The surface we are looking at is a patch of strands, flanked by loops and a helix, on a CYTH domain-containing protein from Eubacteriales. A helical minibinder of 94 residues covers it.

The target's sequence: MEIERKFLVKSCPSDIEKYSFISMEQTYISTSPTIRLRRENEKFVLTVKGSGLLSREEFELEITKEQYDNLILKRETPFVVKKRYKIPLYDNLVAELDVYDGELKGLKTVEVEFNTESEANGFVSPSWFGEDVTMDRRYKNTSLSIYGIPK

The starting binder: NKEKARKAKELMELAKNPNVPISEKIFAGFEVADIAAEFGLPEIAKKIHYAIAKVIVYSVDPNAEEELKEQVEELEELLEEAAEAIEEVEEANQ

On the binder's second helix, F27 and F30 touch target P33, and D34 hydrogen-bonds to target S51. Its third helix runs across target V48, F59 and L46 toward Q67 and L71. Every structure and outcome here comes from computation, with nothing measured at the bench. Each design is compared with the reference, meaning the best design so far.

## Design 1: K46R

For predicted binding, K46R is beneficial. The lysine, on the binder's third helix, only grazes target E57, while the arginine rests against target F59. Its flat guanidinium group may suit an aromatic neighbour better. This becomes our reference.

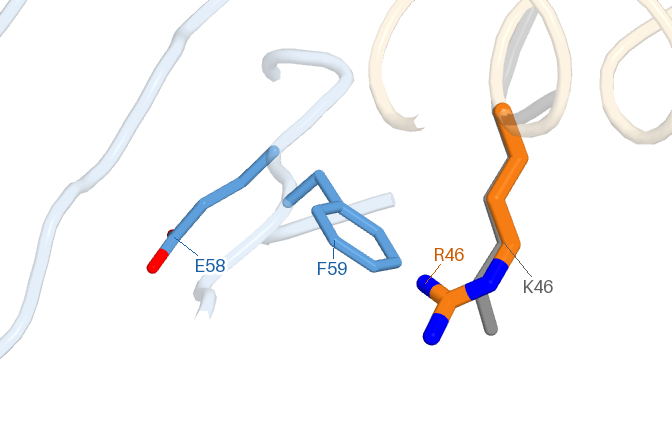
K46R near target E58 and F59, with the old side chain gray, the new one orange and target residues blue. In every panel, a dashed line is a polar contact in that particular model; the description keeps to bonds found in a majority of the models.

## Design 2: Y50V/V57K

With Y50V/V57K, predicted binding deteriorates sharply. In the reference, these third-helix residues lie against target F59 and Q67, respectively. The variant cannot be placed reliably, so we have no new contacts to read. Losing a ring could hurt, as could putting a charge near the target's hydrophobic side chains.

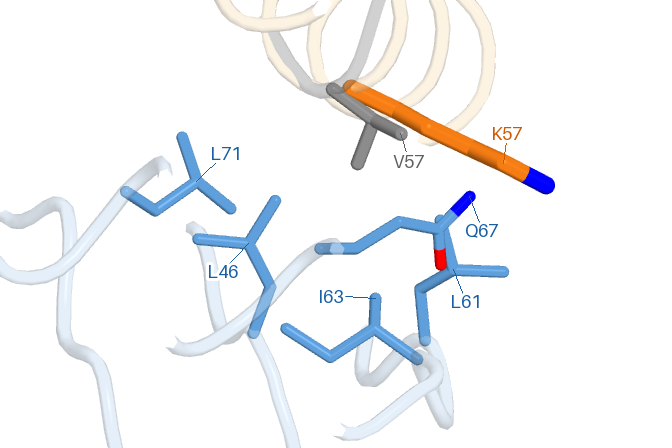
V57K, laid onto the earlier design's pose, near target L46, L61, I63, Q67 and L71.

## Design 3: F30H/H49Y

Next is F30H/H49Y, a tighter binder in the model. Histidine at 30 keeps target P33 and trades the phenylalanine's contacts with target I35 and V48 for a hydrogen bond to the backbone of target K49. Tyrosine at 49 keeps target V48 and E57 and adds G50.

Nearby, binder I52 reaches target V48, and binder R46 leaves target F59 for a salt bridge with E57, which binder A37 and A45 no longer touch. We cannot divide the credit, and both substitutions go forward.

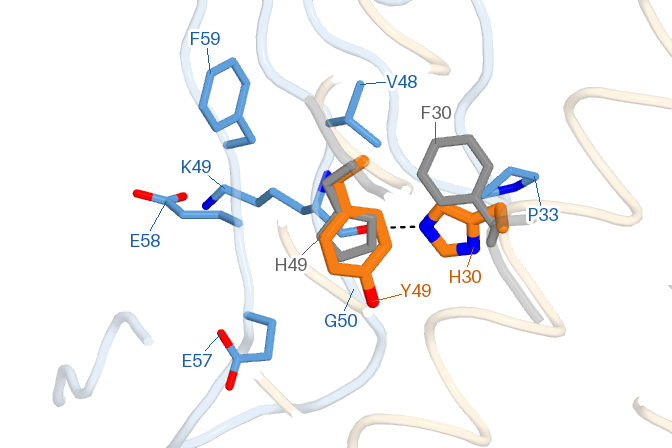
F30H and H49Y among target P33, V48, K49, G50 and E57.

## Design 4: R46A

As a variant of that reference, R46A is a weaker predicted binder. Alanine can make neither the salt bridge to target E57 nor the hydrogen bond to the backbone of target E58. Binder A53 picks up target F59, apparently too little to compensate. We keep the arginine.

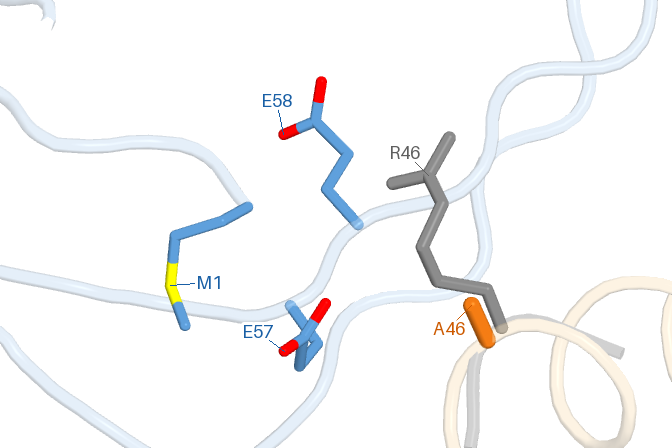
R46A beside target M1, E57 and E58.

## Design 5: D34E/K54I

In the prediction, D34E/K54I behaves much like the reference. The longer acid keeps both hydrogen bonds to target S51 and also leans against it. On the third helix, isoleucine settles onto target L61, which the lysine only brushes, and binder Y49 gains target E58. The extra contacts bring no clear benefit, and neither substitution is kept.

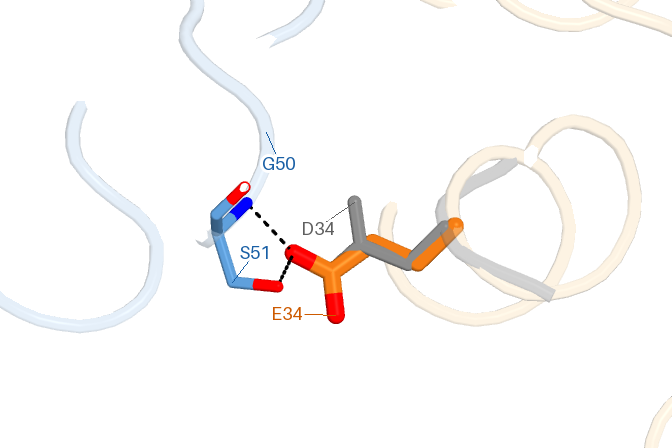
D34E beside target G50 and S51.

## Design 6: Y49W/Y50W

Predicted affinity for Y49W/Y50W is greatly diminished. Both tryptophans keep the tyrosines' partners, W50 adds target L61, and binder F27 and A53 gain contacts too. However, binder D34 loses a hydrogen bond to target S51, and binder I52 loses target V48. Perhaps the larger rings disturb the fit of their neighbours.

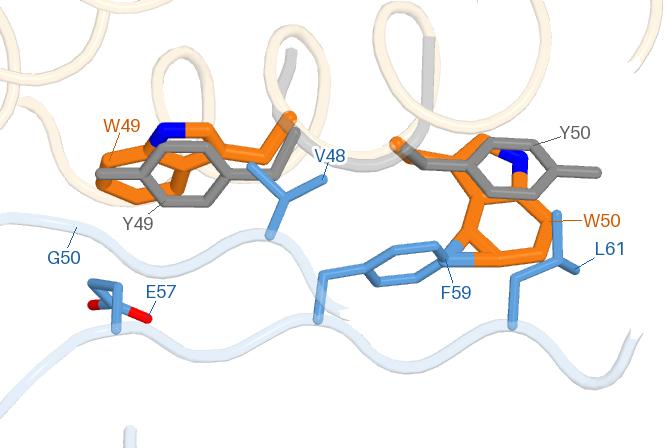
Y49W and Y50W against target V48, G50, E57, F59 and L61.

## Design 7: A51V

For modelled binding, A51V is essentially neutral. Although this position is on the third helix, neither side chain makes lasting contact with the target, so the extra methyl groups seem to have nothing to grip. The alanine stays.

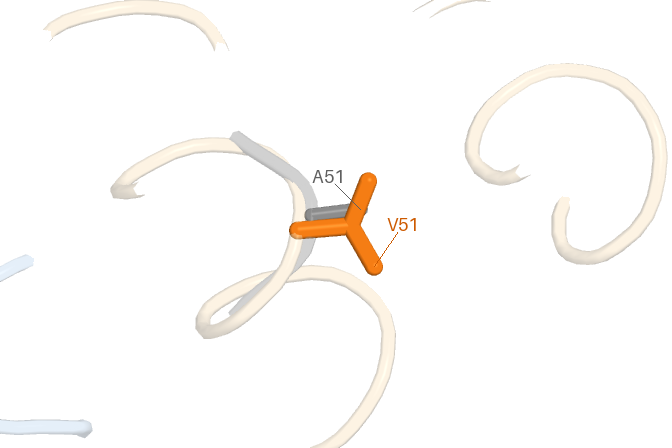
A51V, with no target residue close enough to draw.

## Design 8: F27Y/Y49V

With F27Y/Y49V, computed binding falls steeply. Position 27 touches target P33 with either ring. Valine at 49 still meets target V48 but loses G50 and E57, and binder I52 also comes off target V48. The short valine is the likelier cause, though the pair is not separated.

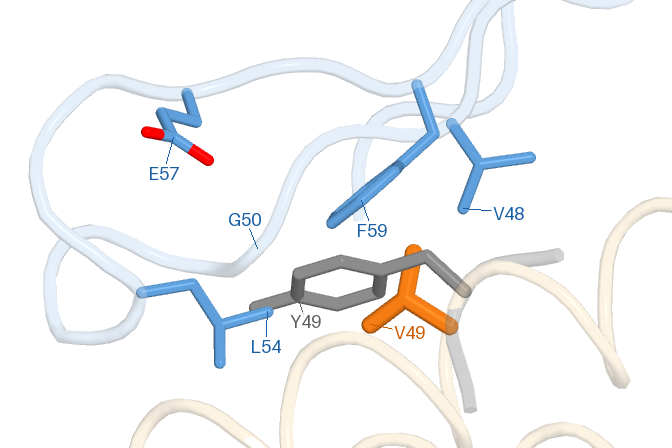
Y49V near target V48, G50, E57 and F59.

## Design 9: K54Q

Now take K54Q, predicted to bind about as tightly as the reference. Glutamine, like lysine, only skims target L61, so the positive charge appears to matter little. The reference is unchanged.

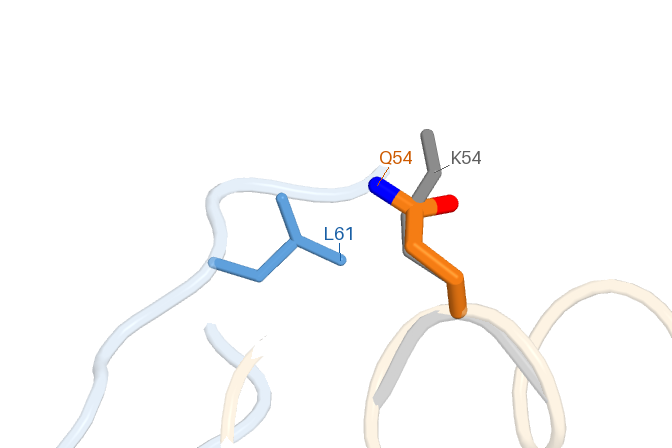
K54Q beside target L61.

## Design 10: H30N/A37R

H30N/A37R is a much weaker binder in the model. Asparagine keeps target P33 but lacks the histidine's bond to the backbone of target K49. Also on the second helix, arginine lies against target M1 and E57, where alanine hardly reaches E57.

Binder Y49 gains target F59, but it and I52 both lose target V48, and binder D34 loses a hydrogen bond to target S51. Either substitution could be unsettling this region.

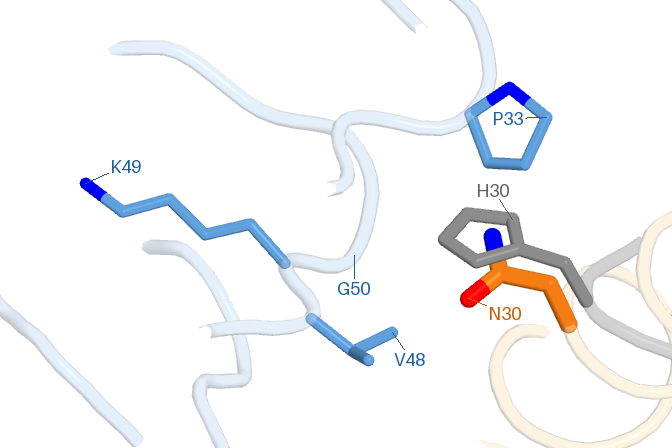
H30N near target P33, V48, K49 and G50.

## Design 11: P42Y/Y50R

Variant P42Y/Y50R behaves as an improved binder in the prediction. On the third helix, proline scarcely meets target E57, whereas tyrosine covers both E57 and M1. Arginine at 50 takes over the contact with target F59, and binder A53 joins it there. The new ring's reach may help, as may a positive charge beside an aromatic partner. This pair gives us the new reference.

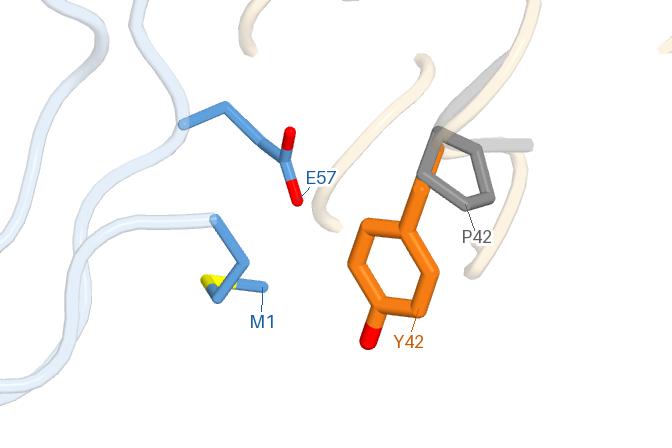
P42Y against target M1 and E57.

## Design 12: K54Y/L79A

Predicted affinity for K54Y/L79A is improved. Tyrosine lies against target L61, which lysine only grazes. Position 79, on the binder's fourth helix, has no stable target contact either way.

The ring is a tempting explanation, but isoleucine also reaches target L61 in design 5 without a net gain, and L79A could act indirectly. Both substitutions are carried forward.

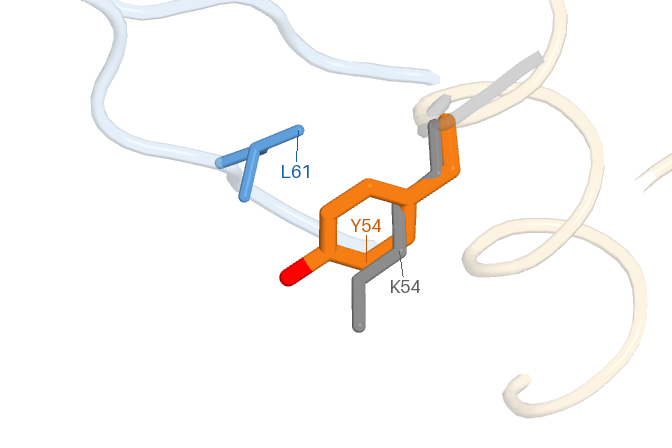
K54Y beside target L61.

## Design 13: H30F/R50Y

For predicted binding, H30F/R50Y is strongly detrimental. Both are starting residues restored. Phenylalanine regains target I35 and V48 but gives up the backbone bond to target K49, and the tyrosine fails to hold the arginine's contact with target F59. Binder Y49, I52 and A53 lose target E58, V48 and L61, respectively, suggesting that the third helix sits less snugly.

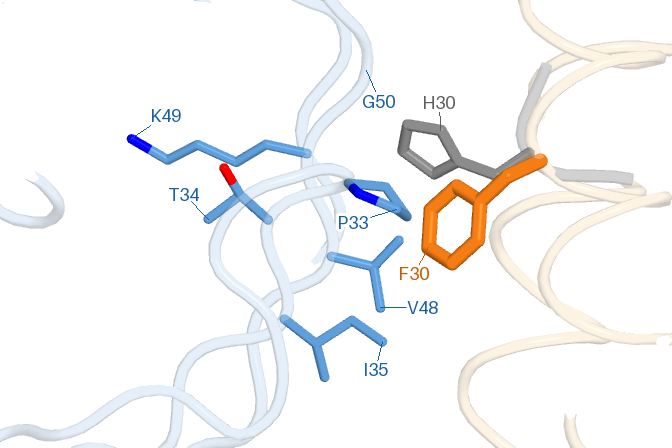
H30F among target P33, I35, V48 and K49.

## Design 14: H30F/Y54E

With H30F/Y54E, modelled binding deteriorates severely. Phenylalanine again exchanges the hydrogen bond for hydrophobic contacts, and binder Y49 and I52 again lose target E58 and V48. Glutamate only brushes target L61, where tyrosine sits firmly. The repeated pattern points toward H30F, though the glutamate may share the cost.

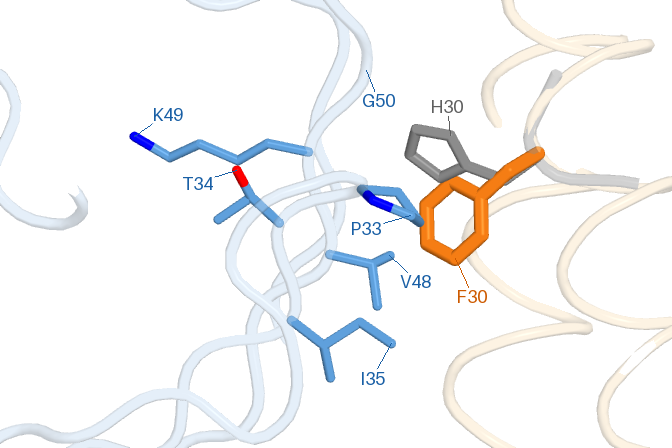
H30F near target P33, I35, V48, K49 and G50.

## Design 15: R50Y/V57I

Here we have R50Y/V57I, a looser predicted binder than the reference. This time the tyrosine keeps target F59, and isoleucine adds target L46 and I63 to the valine's contact with Q67. Binder D34 gains a hydrogen bond to target S51, while binder A53 loses target L61. These mostly richer contacts do not readily explain the decline.

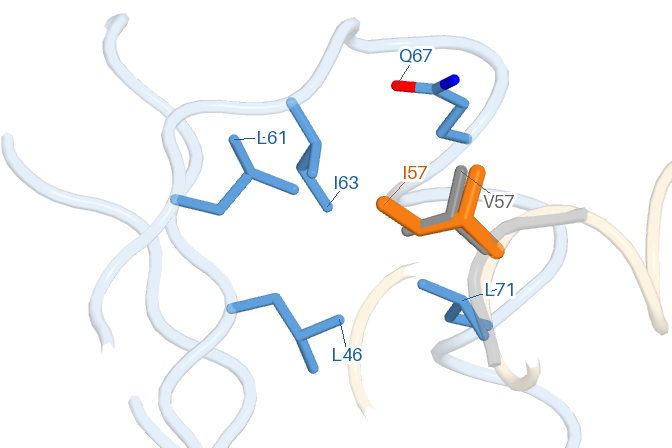
V57I among target L46, L61, I63, Q67 and L71.

## Design 16: R50K/A53R

R50K/A53R is predicted to be a far weaker binder. In the reference, R50 touches target F59, and A53 nestles against F59 and L61. The variant has no trustworthy pose. A long, charged arginine plausibly cannot fit the alanine's hydrophobic spot, but we cannot rule out the lysine.

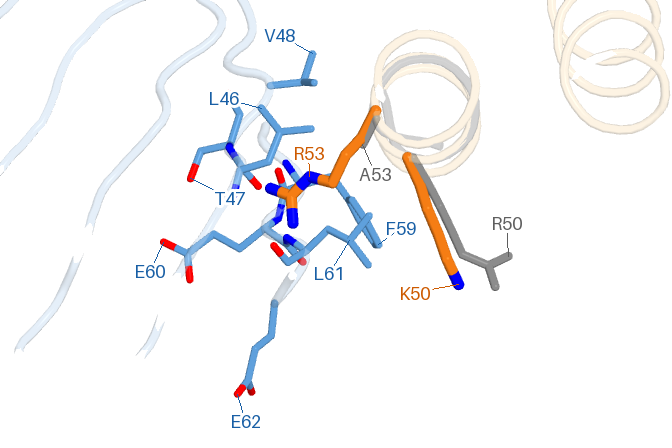
A53R and R50K, laid onto the earlier design's pose, near target L46, V48, F59 and L61.

## What this surface asks for

The best overall is design 12, carrying F30H/P42Y/K46R/H49Y/Y50R/K54Y/L79A. It is predicted to bind far better than the start, with a confidently modelled interface.

Its sequence: NKEKARKAKELMELAKNPNVPISEKIFAGHEVADIAAEFGLYEIARKIYRAIAYVIVYSVDPNAEEELKEQVEELEELAEEAAEAIEEVEEANQ

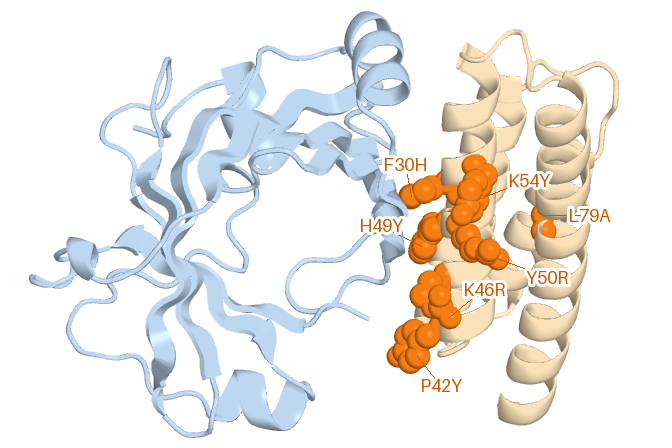
The final complex, with the target pale blue, the binder pale orange and side chains that differ from the start as orange spheres.

On the binder's second helix, the predictions favor histidine at 30, bonding to the backbone of target K49, and an acid at 34 for target S51. On the third, they favor tyrosines at 42, 49 and 54, covering target M1 and E57, V48 and G50, and L61, with arginine at 50 against target F59. These preferences come from paired substitutions. Arginine at 46 is supported by single changes, although it is not among the final model's main contacts.

The rest of that helix holds on through aliphatic side chains: binder I52 on target V48, A53 on F59 and L61, I56 on I35 and L46, V57 on Q67, and V60 on N70, L71 and K74.

The predictions argue against designs that replace H30, put valine at 49, place tryptophans at both 49 and 50, or bring long charged residues to 53 or 57. Above all, they favor additions that preserve the neighbouring contacts, particularly binder I52 on target V48, which is lost in every steep decline that still has a readable pose.